Fitting a minibinder to a DUF2268 domain-containing protein

How can a small protein cover a row of oily side chains while accommodating the charged groups at their edges? That is the problem posed by this largely helical site on a DUF2268 domain-containing protein from Tissierella. The binder has 65 residues in three helices. All structures and outcomes here come from computational predictions assessed at the interface, not from measurements.

Target sequence: MLDYVDSVEKLIPIIKSLLTHEYSHACLHSDYPTPDGKSSFISKLQYICFDEGFAHFLSFHENVKKIDWLDNEKLQKKGDAYNILRQAVSSSIDEHSELLMKSNSGAYWDKFGAISGMFAIAGTFAQSDYSYDNVIKIYEDGYKNFLKEIFDK

Starting binder: NRYEEILSMAKDYKKLVRKAIKNGVKPGDKKEIRKKGKELLDAMGDYLTEEDLEDFDEILKVFEN

Here is the predicted structure of the unmutated complex.
Amino acid sequence: MLDYVDSVEKLIPIIKSLLTHEYSHACLHSDYPTPDGKSSFISKLQYICFDEGFAHFLSFHENVKKIDWLDNEKLQKKGDAYNILRQAVSSSIDEHSELLMKSNSGAYWDKFGAISGMFAIAGTFAQSDYSYDNVIKIYEDGYKNFLKEIFDK
Amino acid sequence: NRYEEILSMAKDYKKLVRKAIKNGVKPGDKKEIRKKGKELLDAMGDYLTEEDLEDFDEILKVFEN
């Protein structure tokens, strides 16, 4: 991405997104070590939703406050991702490896884990009058109940 | 030039974060990454608004613990 633009003006938005996206991963991985290979499918899936959800949400910077997270297009994107995530939670063991990979790979809107996590956080942000207070509470609660947080909201 | 300096700093920042994640992020790594991030923001200078800097500071508070 960085090598595909040819001016400072085009580079600035990319770097603003990069700064927060990568900082989120560094902090989150420090505070919440990645589940090991013995961890359950659900733990691994929750971690991906949590980690990528924060990184994707925070990469919007000032735009996060200007986005209508509850418009029809957003609700459709959220619904699509949540439906796949719901199916993944009920999946059979032979599907787990592929579902973990697909949860954060492919086209942007096809990353059903990342997108689901992002919309759960963004929904809380929008419902809190665009304040970070409840986003911070989600982060402090950690990933181990994050799927329940997604589906109960 | 300024384009090349900013690009190089951004690549170094990304590399720093990747290395930290690969090796297991330590408290010292977070501090170094935050420092390098602020240096990159300073290098972008006039291309950033006051609102951009305030938003970045608010975002950093999500991870303050």

Mutations are always in the binder. Each variant is made from, and compared with, the template, meaning the best design so far.

Q: If the template acquires Y3→H, which way would predicted binding move?

A: Probably nowhere, so the template stays. In helix 1, histidine keeps tyrosine's hydrogen bond to the backbone of target V5 and still touches V8 and L11, while giving up D6 and S7. A smaller polar ring apparently does the essential work.

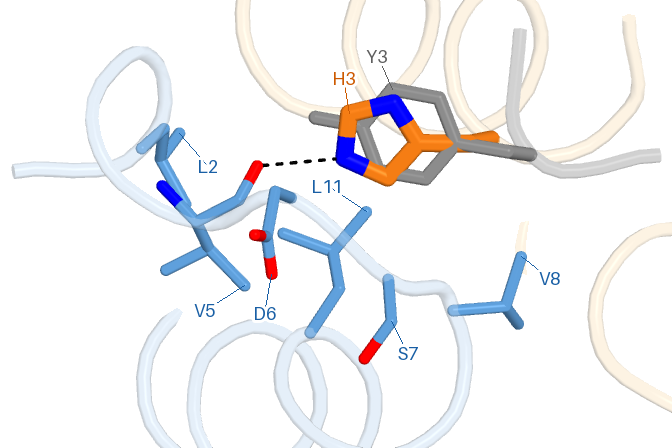
Y3→H beside target V5, V8 and L11, with the old side chain gray, the new one orange and target residues blue. These views use one predicted model apiece and draw its polar contacts as dashes; some don't hold up in repeat predictions, and the text doesn't count them.

Q: Which direction does predicted affinity move with L40→F and F63→H?

A: Sharply downward, and neither is kept. In the template, L40 in helix 2 covers target I15 and L19, while F63 in helix 3 nestles among target Y23, S24, C27, L58 and Y139. The variant cannot be placed reliably. Crowding at 40 or polarity at 63 could be responsible.

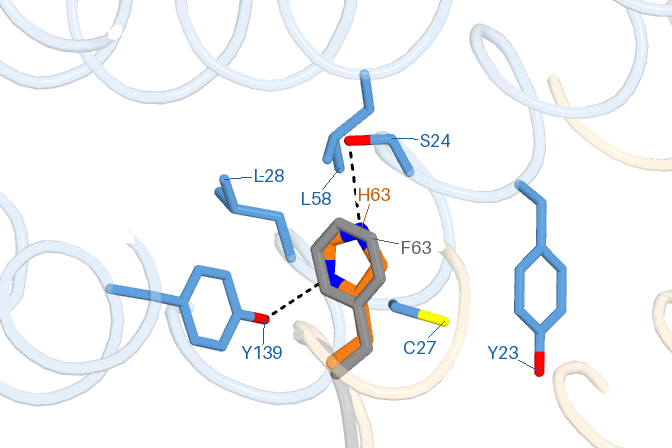
F63→H near target Y23, C27, L58 and Y139.

Q: Is my colleague right that E58→Y with V62→L weakens predicted binding?

A: No, it is comparable, and the template stands. In helix 3, tyrosine gives up glutamate's salt bridge to target K65 but still meets Y132. Leucine retains only I136 from valine's contacts with target F54, Y132, I136 and Y139. These losses may be cheap, or the larger side chains may compensate.

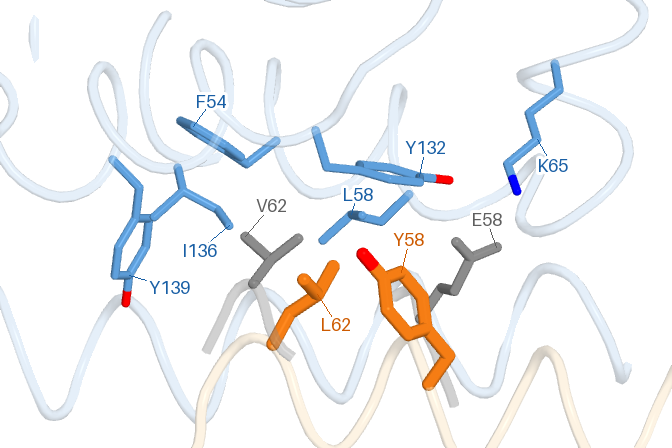
V62→L and E58→Y near target K65, Y132 and I136.

Q: I'm curious whether Y13→F leaves the target more firmly bound in the model.

A: No, about as firmly, so it is not adopted. Removing this helix 1 hydroxyl ends a hydrogen bond to the backbone of target L19, but the ring still lies against L19 and now meets E22. The hydroxyl seems dispensable.

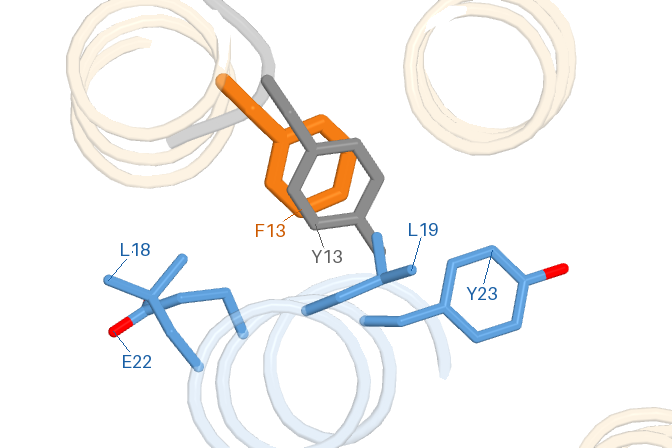
Y13→F beside target L19 and E22.

Q: Suppose the template acquires Y13→H and Y47→E. Where would predicted binding go?

A: Far downward, and both are dropped. The binder adopts a different pose. Position 13 leaves target L19 for K16, H61 and E62, hydrogen-bonding to the last. Position 47, in helix 2, leaves target V8, E9 and I12 to touch I67 and pair with K74. Making both rings' positions more polar plausibly undermines the original fit.

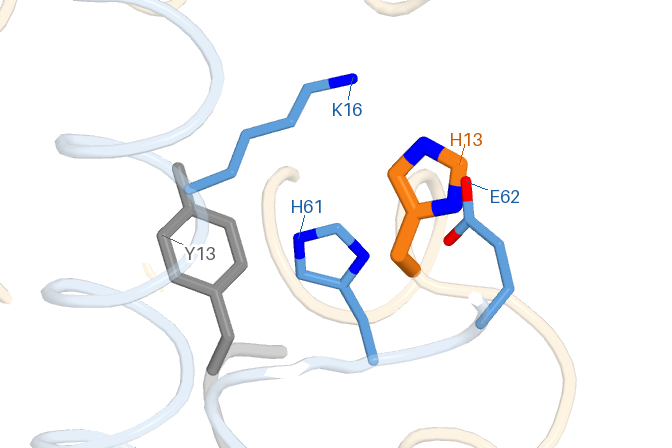
Y13→H near target K16, H61 and E62, with the old binder laid onto the new pose.

Q: Which way does computed affinity move with Y3→W and V25→E?

A: Steeply downward, so the template is unchanged. Tryptophan still touches target V8 and L11 but lacks the hydrogen bond to the V5 backbone. In the loop after helix 1, glutamate takes valine's place against target A26 and S30, with no salt bridge to offset its charge. Either change could be costly.

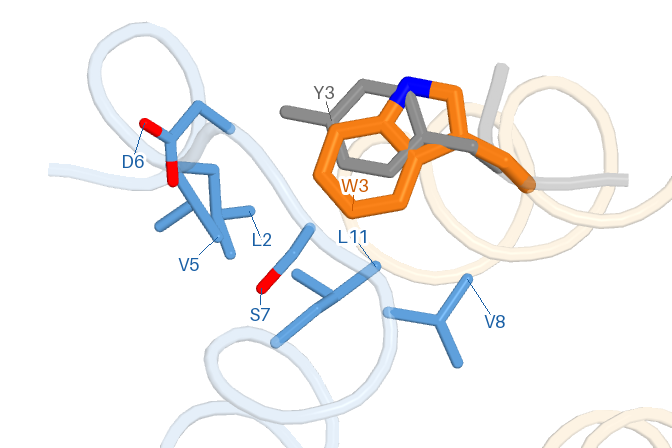
Y3→W beside target V5, V8 and L11.

Q: A colleague expects poorer modelled binding from G37→S with V62→A. Is that so?

A: Yes, it is poorer, and neither is retained. Serine in helix 2 only grazes target L19 and Y23, much as glycine grazed L19. Alanine loses valine's hold on target F54, Y132, I136 and Y139. Leaving that hydrophobic patch uncovered is a likely cost, though serine may contribute.

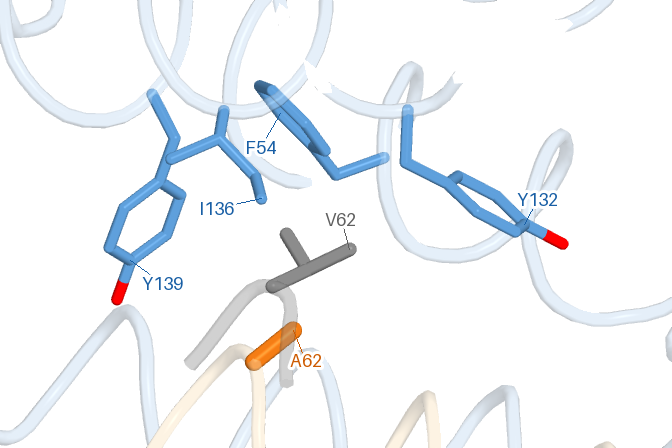
V62→A near target F54, Y132, I136 and Y139.

Q: Would I6→V with E51→R hold the target more firmly, as predicted?

A: No, less firmly, and the template remains. The shorter valine in helix 1 still reaches target L11. In helix 3, glutamate brushed target E62 and K66, whereas arginine finds no lasting partner. Thinner hydrophobic cover or the charge reversal might matter, but the contacts do not settle it.

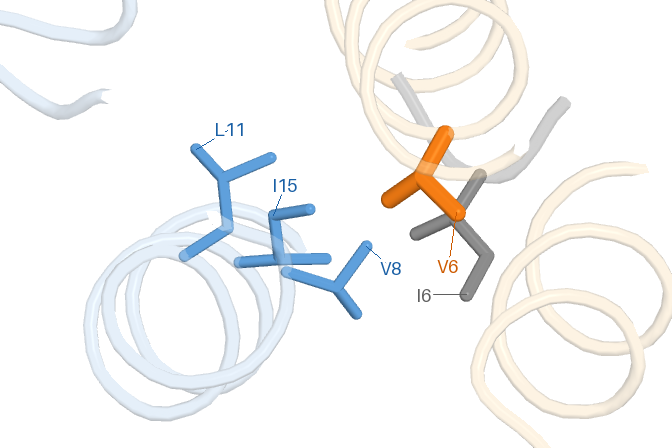
I6→V near target V8, L11 and I15.

Q: If the template acquires K30→R, which way would predicted binding move?

A: Upward, and this variant becomes the template. At the start of helix 2, arginine keeps lysine's salt bridge to target D31 and its contact with C27, while losing its packing against S30. Its broad guanidinium group may engage the carboxylate better, although the contacts alone do not explain the gain.

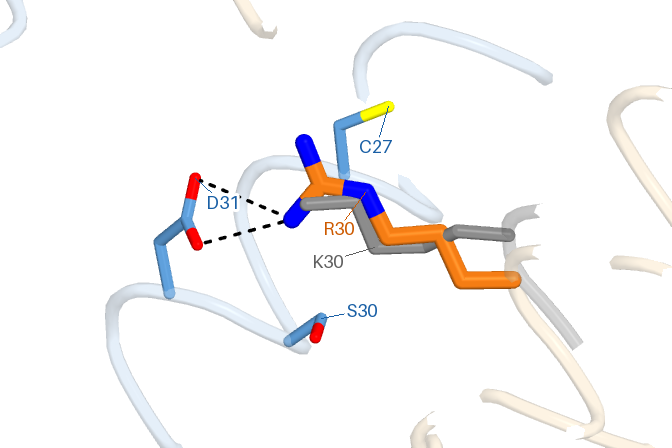
K30→R beside target C27, S30 and D31.

Q: Which direction does predicted affinity move with V62→I?

A: It stays about level, so valine remains. In this template valine touches target I136 and Y139, and isoleucine adds L58 and Y132. The patch seems to have room for the extra carbon without rewarding it.

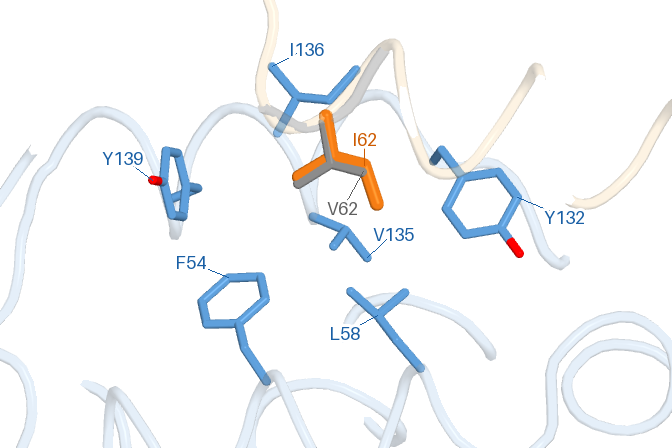
V62→I among target L58, Y132, I136 and Y139.

Q: My colleague thinks V17→M with R34→F lowers computed affinity. Do you agree?

A: Yes, it falls, and both are set aside. Methionine in helix 1 extends valine's contact with target E22 to L18 and Y23. Phenylalanine in helix 2 adds target L19 to arginine's Y23. Meanwhile, binder Y3 and I6 both lose target L11, suggesting that bulk in the middle lifts the start of helix 1.

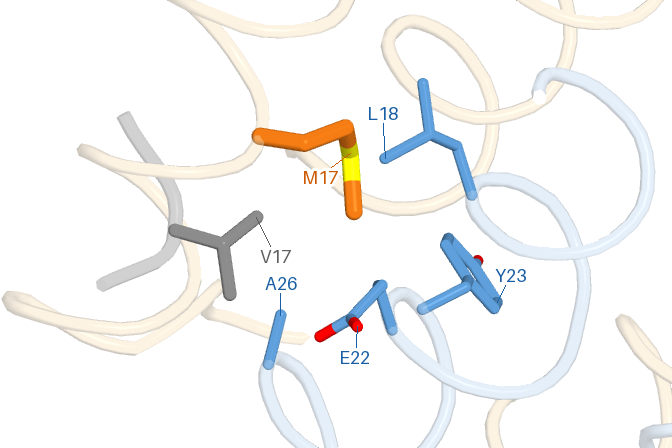
V17→M near target L18, E22 and Y23.

Q: I wonder whether E51→Q tightens predicted binding.

A: No, it is much the same, and the template stays. Glutamate forms a salt bridge to target K66 in this template, while glutamine makes no persistent contact. That ion pair seems to be worth little, as is common at interface edges.

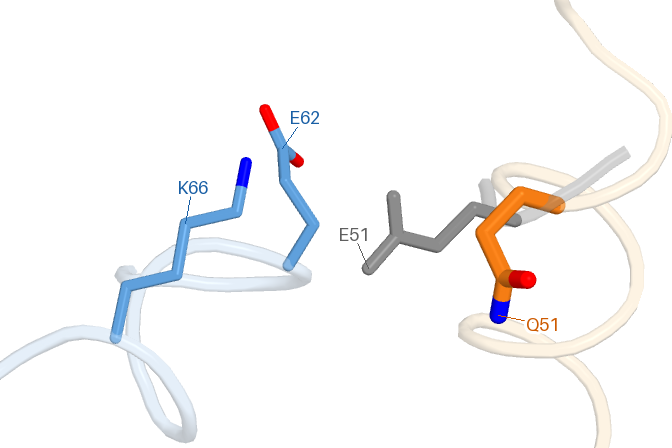
E51→Q near target E62 and K66.

Q: Were the template to acquire Y13→F and E58→Q, where would predicted binding go?

A: Upward, and both are carried into a new template. Phenylalanine loses the hydrogen bond to the target L19 backbone but adds Y23 to its contacts with L19 and E22. Glutamine loses the salt bridge to target K65 and stays against Y132. Elsewhere, binder R30 gains a hydrogen bond to target S30. Y13→F alone was neutral earlier, so the benefit may need glutamine or the newer background.

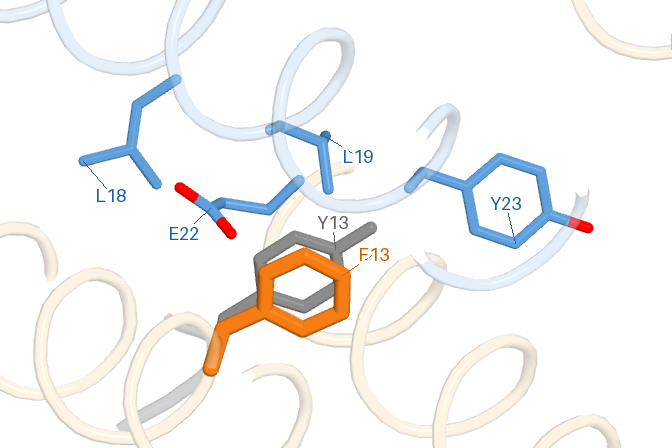
Y13→F beside target L19, E22 and Y23.

Q: Which way does modelled affinity move with R30→K and L60→Y?

A: Downward, so neither is kept. Lysine retains target C27 and the D31 salt bridge but loses the hydrogen bond to S30. Tyrosine in helix 3 meets target Y23, as leucine did. The decline fits arginine's earlier advantage, though tyrosine may share the blame.

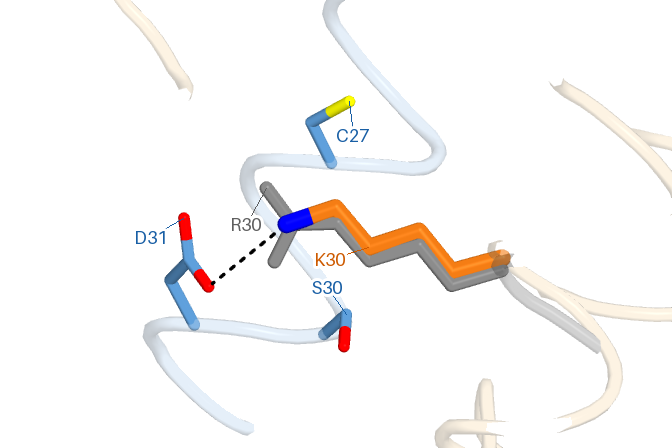
R30→K beside target C27, S30 and D31.

Q: Is it true, as a colleague suggests, that I59→L with F63→E weakens predicted binding?

A: Yes, greatly, and the template stands. No dependable pose emerges. In helix 3 of the template, I59 fits against target T20, L58 and H61, beside the pocket holding F63. Burying a carboxylate in that largely hydrophobic pocket would be expensive, although leucine's different branching could also interfere.

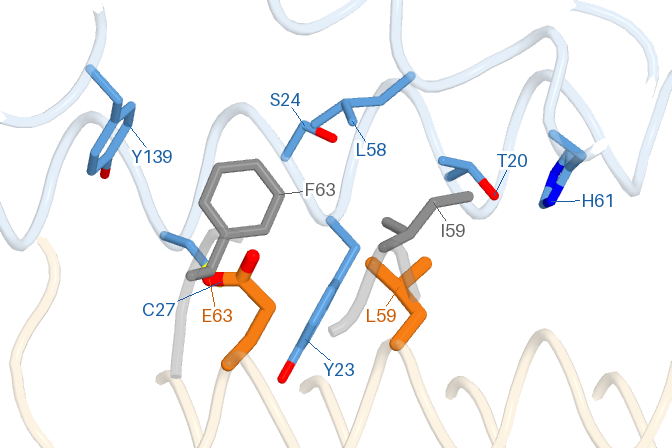
F63→E and I59→L near target T20, Y23, L58, H61 and Y139.

Q: I'm curious whether D55→F leaves the target more firmly bound in the model.

A: No, far less firmly, so aspartate stays. In helix 3, it touches target H61 and E62 and hydrogen-bonds to the E62 backbone, despite the nearby like charge. Phenylalanine loses that bond and lies against T20 and H61, while binder F56 loses target H61 and binder I59 loses target T20. The ring probably displaces its neighbors as well as removing a polar anchor.

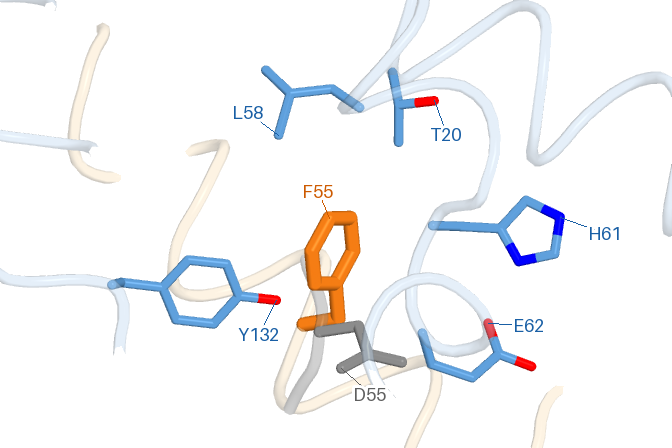
D55→F near target T20, H61 and E62.

Q: If the template acquires R34→F, which way would predicted binding move?

A: Probably nowhere, and arginine remains. It only skims target Y23, and phenylalanine's fuller contact brings no clear benefit. This hints that V17→M, or the combination, caused the earlier decline, though the template has since changed.

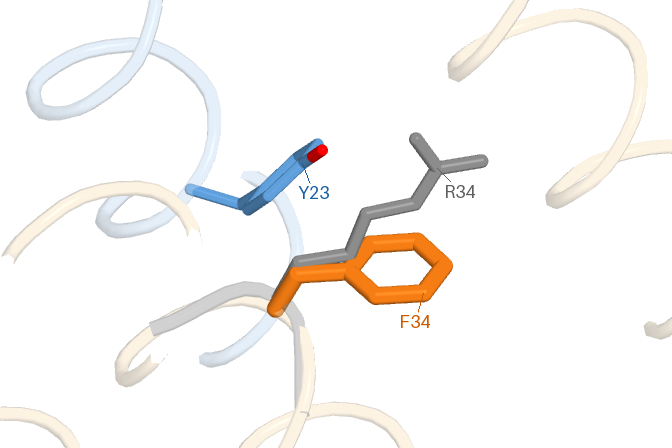
R34→F beside target Y23.

Q: Which direction does computed affinity move with N1→S and D55→F?

A: Far downward, and neither is adopted. The binder's first residue has no stable target contact in either form. Phenylalanine again trades the hydrogen bond to the target E62 backbone for a place against T20 and H61. Since D55→F alone does similar damage, it is the likely cause.

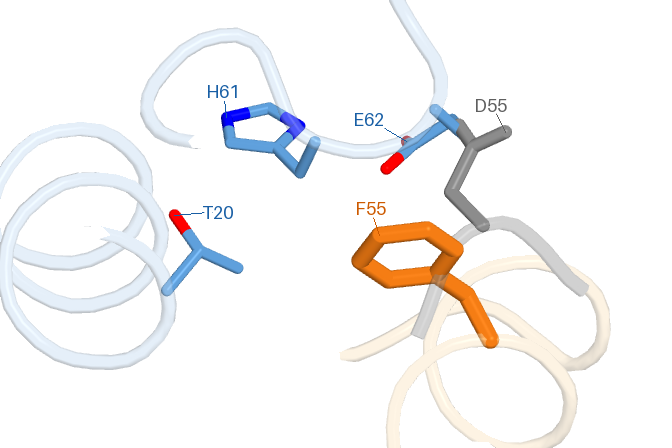
D55→F beside target T20, H61 and E62.

The best design overall carries Y13→F, K30→R and E58→Q. It is predicted to bind better than the starting binder, and its interface is modelled with confidence.

Final binder: NRYEEILSMAKDFKKLVRKAIKNGVKPGDRKEIRKKGKELLDAMGDYLTEEDLEDFDQILKVFEN

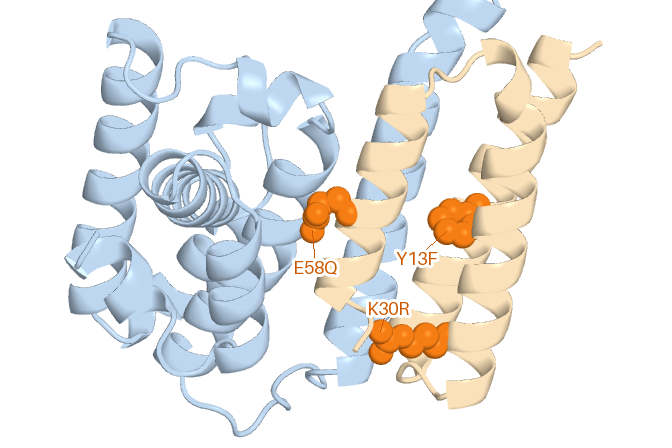
The whole final complex, with the target pale blue, the binder pale orange and side chains that differ from the start as orange spheres.

The predictions favor continuous hydrophobic cover of the target's helical face. Binder I6, L7, L40, L41, M44 and Y47 cover the strip formed by target V8, L11, I12, I15 and L19, and binder F13 spans target L19, E22 and Y23. In helix 3, they favor keeping F56 and I59 near target H61, phenylalanine at 63 between target Y23, L58 and Y139, and a medium aliphatic side chain at 62.

Around that core, the models favor arginine at 30 facing target D31, aspartate at 55 for the target E62 backbone, and tyrosine or histidine at 3 for the target V5 backbone. The salt bridges from binder 51 and 58 appear expendable, and glutamine at 58 does well alongside F13.

The clearest thing to avoid is phenylalanine at 55. The predictions also caution against polar replacements at 63 or 47, alanine at 62, and extra bulk at 3, 17 or 40, though each of those warnings rests on paired mutations.